# Reshaping a minibinder against a Corynebacterium DUF6973 protein

The target was a DUF6973 domain-containing protein from Corynebacterium, possibly a single domain of it: MQDADRHCIWQALTTIRSNADFATQVADAHETDHPGTPDAGDMDQTNNAIGRDVGLRHEGDEQGAINDCHDKANNGELKILKKA

The starting minibinder had 80 residues: QSLSKKEQILLKYNSLRLQLEELVRRDPNDEYAREFLGAIEAAIAVIEDASEEFAVNLHKGMGKAMNEIIAHIKRRRAAQ

The site was mostly helical. The target offered nonpolar side chains, including I9, W10, L13, F22 and V26, alongside charged ones such as R6, R17 and D33. The binder met them with helix 2, helix 3 and the loop between.

All structures here were computer models, and effects on binding were predicted by scoring those models rather than measured. A script made each design by changing the best one so far, called the template.

## 1. E41→K and R75→E

Binder E41, in helix 2, formed a salt bridge with target R17, while R75, in helix 3, had no steady target contact. Reversing both charges gave a design that scored far below the template. It could not be placed reliably on the target. Repulsion between lysine and R17 is a plausible cause, but this design could not separate the changes.

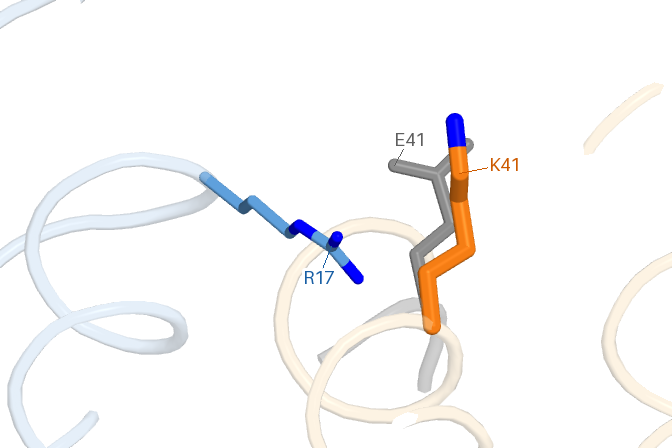
E41→K beside target R17, with the old side chain gray, the new one orange and target residues blue. Only one of the repeated predictions is pictured each time, with dashes for its possible hydrogen bonds; the text counts only contacts that most of the models share.

## 2. G38→R and E68→M

In helix 2, G38 only grazed target R17 and S18; in helix 3, E68 hydrogen-bonded to target Q25. The pair scored far below the template, and no dependable complex emerged. An arginine near R17 may have brought crowding and repulsion, and methionine could not replace glutamate's polar interaction.

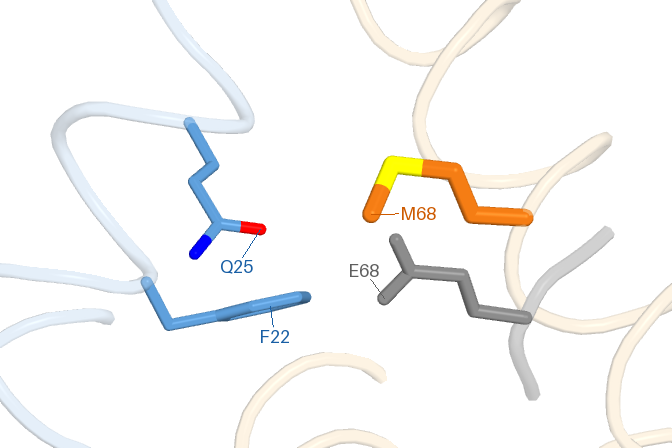
E68→M with target F22 and Q25.

## 3. D49→G

The binder's loop residue D49 made a backbone hydrogen bond with target R6. With glycine there, the design scored below the template, and its placement was uncertain. Glycine may have loosened the loop, besides removing a negative charge near the arginine.

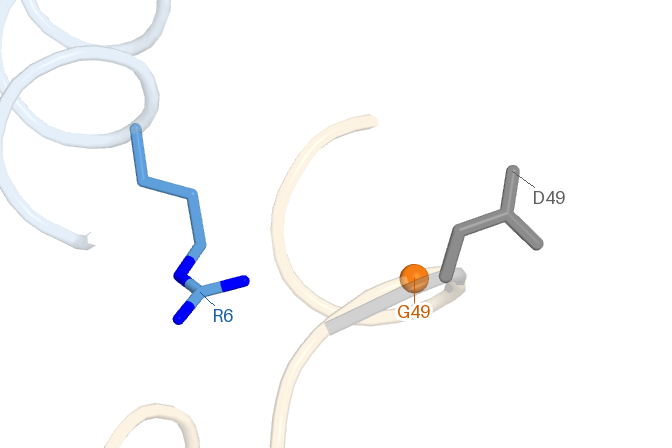
D49→G beside target R6.

## 4. L58→F

L58, in helix 3, rested against target W10. Phenylalanine scored above leucine, and this design became the template.

F58 kept the W10 contact and added a backbone hydrogen bond with target H30. Elsewhere, binder A39 gained a backbone hydrogen bond with target S18, and binder M62 and K64 met target H30 and A29, respectively. Binder F54 lost target H7, and E68 its bond to target Q25. The broad aromatic ring probably suited tryptophan and resettled the helix.

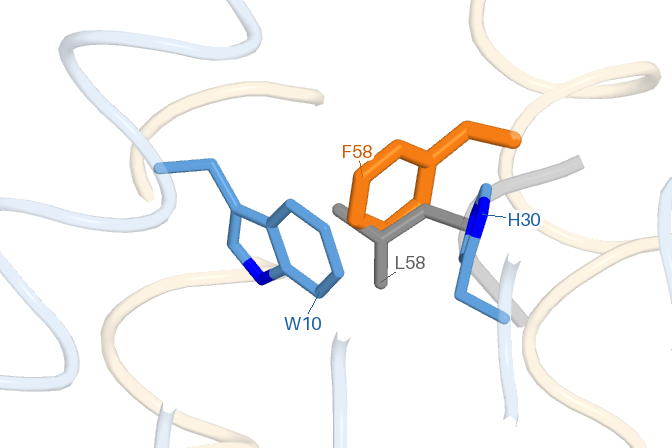
L58→F with target W10 and H30.

## 5. D49→W and G61→Y

Loop residue D49 now formed a salt bridge with target R6, while G61, in helix 3, skimmed target A29, H30, D33 and H34. This design scored below the template.

W49 had only a backbone hydrogen bond with R6. Y61 pressed against target W10, A27 and H30 and hydrogen-bonded to target N48 and the A27 backbone. Among other shifts, binder F58 and M62 lost their links to H30. The missing salt bridge or displaced neighbors may have outweighed the added contacts.

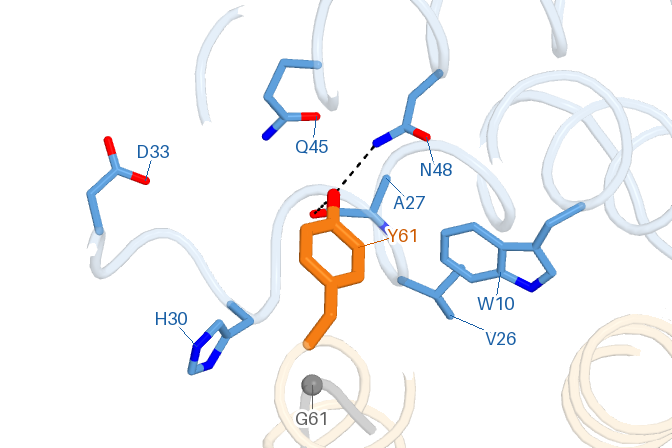
G61→Y among target W10, V26, A27, H30, D33, Q45 and N48.

## 6. G63→Y and K64→R

Both helix 3 residues made backbone hydrogen bonds with target D33, and K64 also leaned on target A29. The result scored far below the template, with no trustworthy binding arrangement. Arginine preserved the charge, so tyrosine's bulk is a natural suspect, though neither change was tested alone.

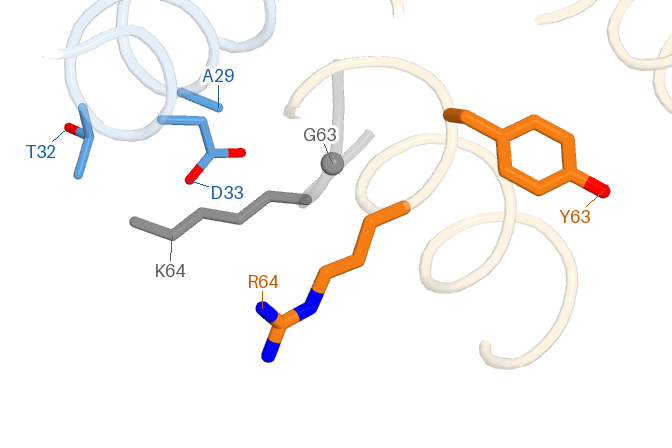
G63→Y and K64→R laid onto the template's pose, with target A29, T32 and D33.

## 7. V46→L

V46, in helix 2, nestled against target I9 and W10 and made a backbone hydrogen bond with target R6. Leucine scored far below valine, leaving the binder's position unresolved. Although only one carbon larger, leucine branches farther from the backbone, and this spot probably required valine's compact shape.

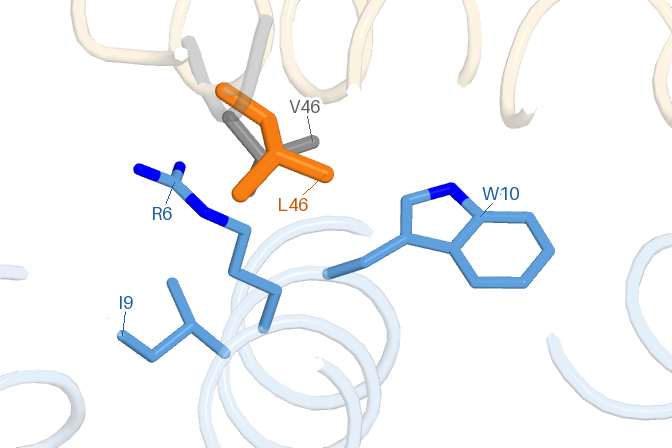
V46→L with target R6, I9 and W10.

## 8. A43→F

A43, in helix 2, just brushed target W10. The phenylalanine version scored below the template. Its ring reached target W10 and V26, but binder A39 lost its backbone hydrogen bond with target S18. So large a side chain may have nudged helix 2 out of place.

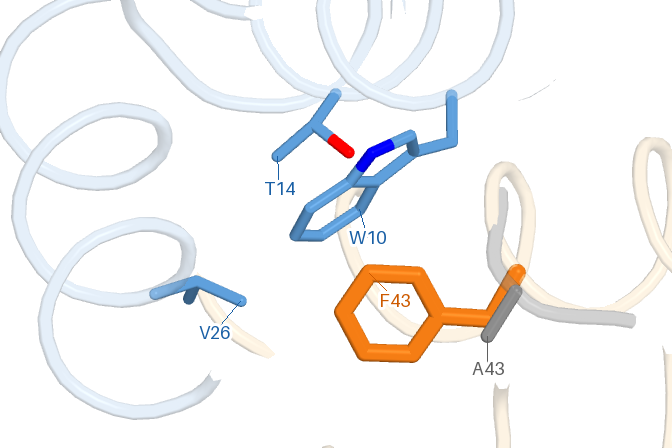
A43→F with target W10, T14 and V26.

## 9. E41→K

This time E41, the helix 2 salt-bridge partner of target R17, changed alone. The design scored below the template. K41 still lay against R17 and made a backbone hydrogen bond with it, but the salt bridge was gone, suggesting that the negative charge mattered beyond simple contact.

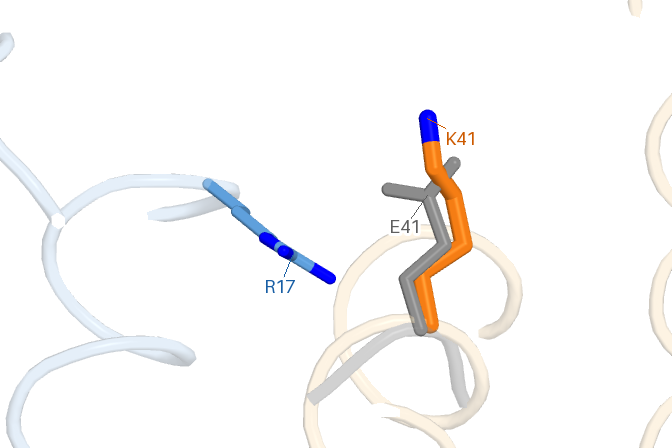
E41→K next to target R17.

## 10. F58→T

F58, in helix 3, sat against target W10 and shared a backbone hydrogen bond with target H30. Threonine scored far below phenylalanine and yielded no convincing complex. The order of phenylalanine, then leucine, then threonine suggests that W10 needed a large nonpolar partner.

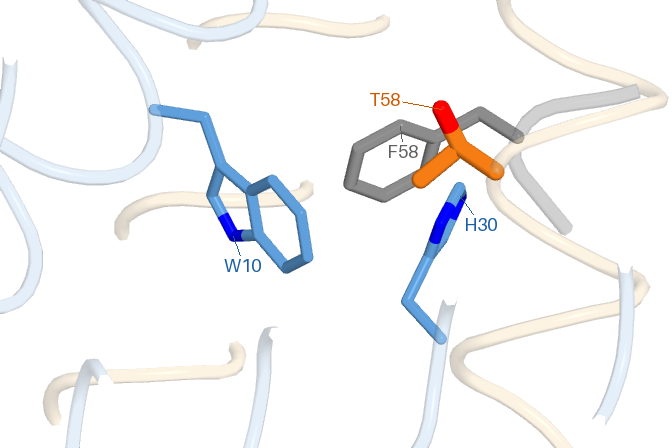
F58→T with target W10 and H30.

## 11. A65→I

In the template, A65 of helix 3 had no consistent contact with the target. The isoleucine design scored far above it and took over as template.

I65 packed against target V26 and A29, probably filling nonpolar space that alanine left open. Binder E35 and F58 gained packing with target S18 and H30, respectively, while binder A39 lost its bond to S18 and K64 left A29.

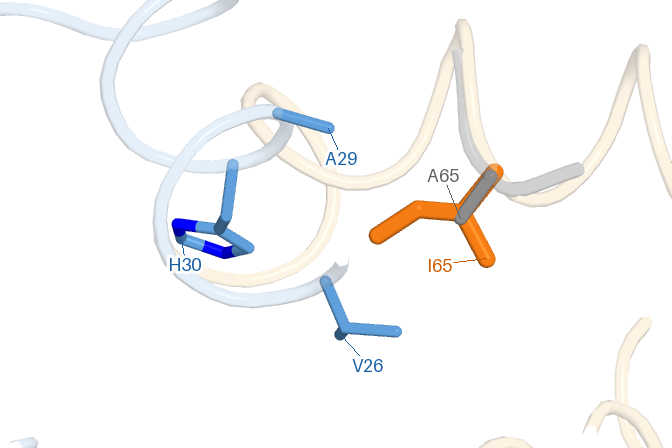
A65→I with target V26, A29 and H30.

## 12. V46→G and K64→E

V46, in helix 2, touched target R6, I9 and W10; K64, in helix 3, had a backbone hydrogen bond with target D33. Together the changes scored far below the template.

G46 kept only the backbone bond with R6. E64 kept its own bond and touched target A29, but put a negative charge near D33. Binder I65 lost A29, while G63 gained a backbone bond with D33. Lost packing and repulsion could both have contributed.

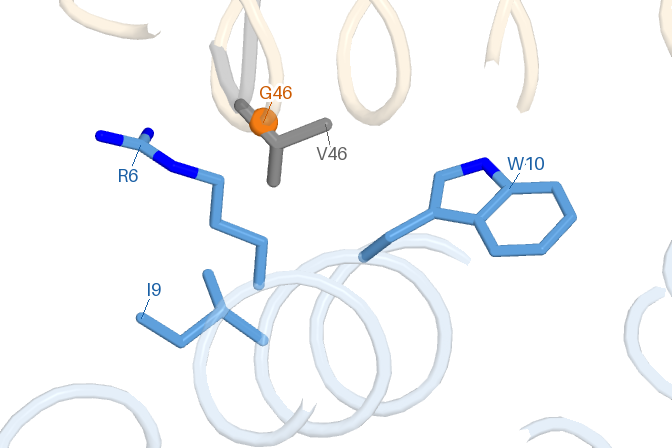
V46→G with target R6, I9 and W10.

## 13. E35→L and E52→D

E35, in helix 2, lay against target S18 and F22, with a backbone hydrogen bond to S18 and a hydrogen bond to target N19. E52, in helix 3, had no lasting target contact. The design scored above the template, and both changes were carried forward.

L35 gave up the N19 bond but kept the rest, D52 stayed off the interface, and binder G63 gained a backbone hydrogen bond with target D33. Leucine may be a better neighbor for the nonpolar F22, though the gain cannot be assigned to either change.

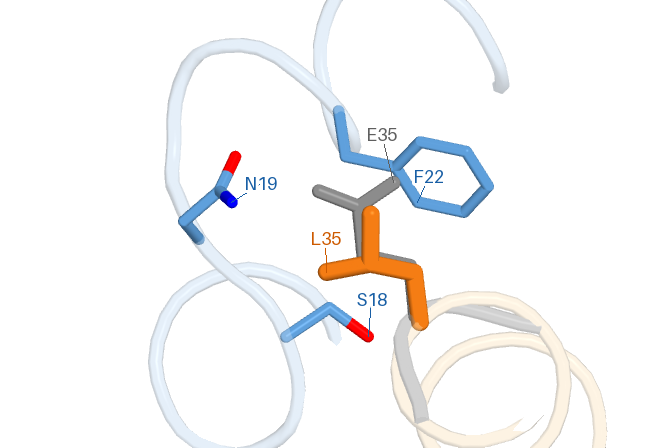
E35→L with target S18, N19 and F22.

## 14. A50→Q

The loop residue A50 was tucked against target R6. With glutamine, the design scored far below the template. Q50 still touched R6 and added a hydrogen bond to target Q2, while binder N57 lost a backbone hydrogen bond with target H34. These contacts do not readily explain so large a drop.

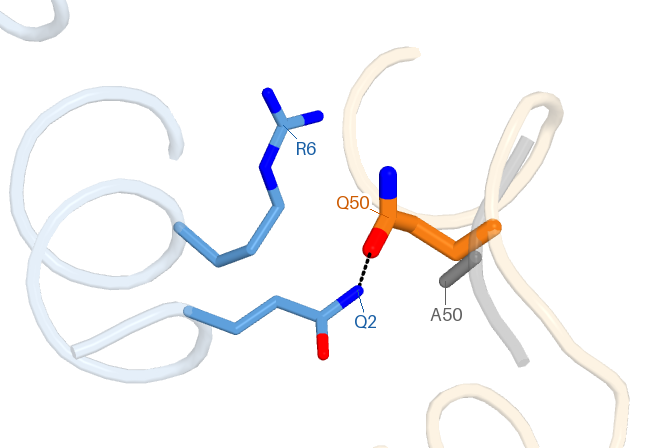
A50→Q with target Q2 and R6.

## 15. A43→S

Back in helix 2, A43 made only glancing contact with target W10. Serine scored above alanine and entered the template. S43 hydrogen-bonded to W10, although binder F58 stopped packing against target H30. A small hydroxyl likely gave the tryptophan a polar partner without the bulk that phenylalanine had brought here.

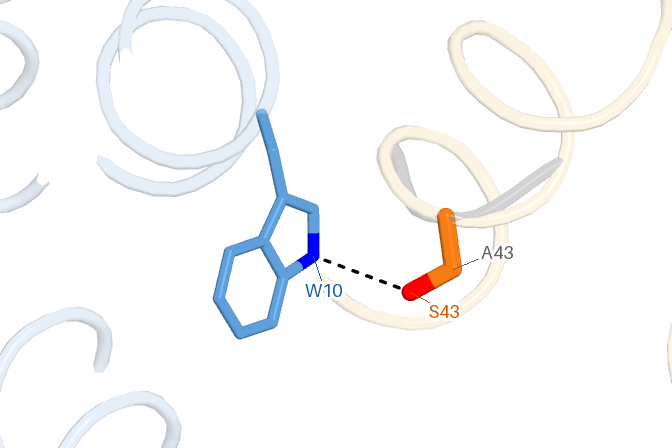
A43→S beside target W10.

## 16. L11→E

L11, in helix 1, made no regular contact with the target. The design scored about level with the template, which was retained. E11 found no target partner either, probably explaining why the new charge mattered so little.

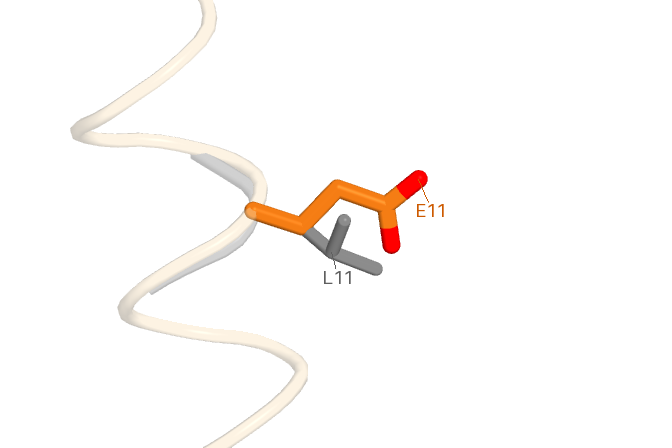
L11→E, with no target residue near enough to draw.

## 17. F54→Y

F54, in helix 3, rested on target D3 and R6. Tyrosine scored below the template's phenylalanine. Y54 touched the same residues, so the contacts leave the result unexplained; perhaps its hydroxyl lost access to water without finding a partner.

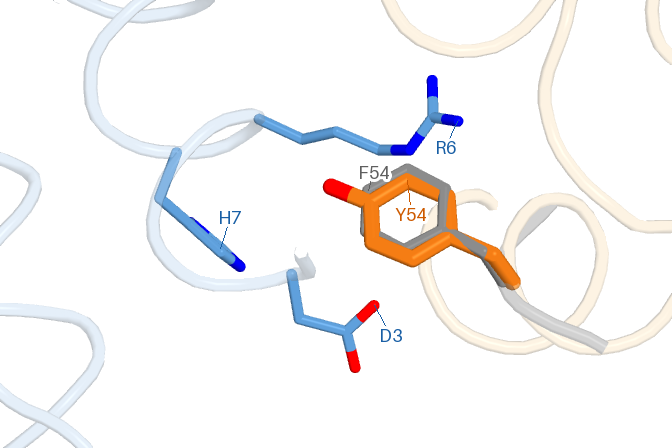
F54→Y with target D3, R6 and H7.

## What this target wants from a binder

Design 15 was the best overall, scoring far above the start with a confidently predicted interface. It carried E35→L, A43→S, E52→D, L58→F and A65→I.

Its sequence was: QSLSKKEQILLKYNSLRLQLEELVRRDPNDEYARLFLGAIEASIAVIEDASDEFAVNFHKGMGKIMNEIIAHIKRRRAAQ

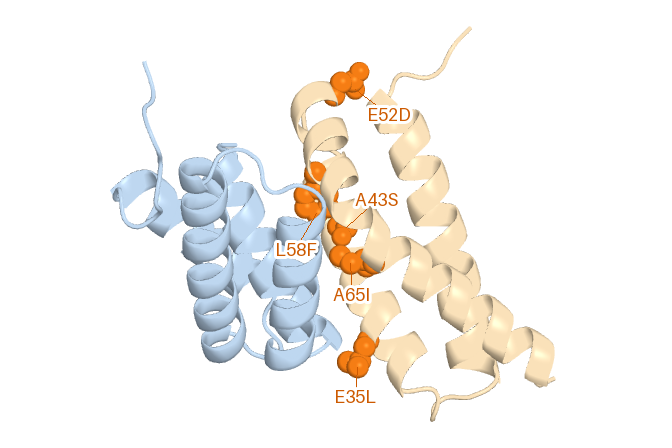
The final complex, with the target pale blue, the binder pale orange and side chains that differ from the start as orange spheres.

The predictions favored closely fitted nonpolar packing: isoleucine at binder position 65 against target V26 and A29, phenylalanine at 58 against target W10, and valine at 46 against target I9 and W10. Binder L35 and F36 covered target F22, and binder A42 met target L13 and T14, though their separate contributions were untested.

Around that core, the predictions favored a small hydrogen-bonding residue at binder position 43 for target W10, and acidic residues at 41 and 49 facing target R17 and R6. Near R6, they preferred alanine at binder position 50 and phenylalanine at 54.

They argued against a positive charge at binder position 41, bulk at 43 or 50, leucine at 46, glycine at 49, a hydroxyl on the ring at 54 and a small polar residue at 58. Extra contacts alone did not ensure stronger predicted binding; each side chain's size and chemistry apparently had to suit its own patch of the target.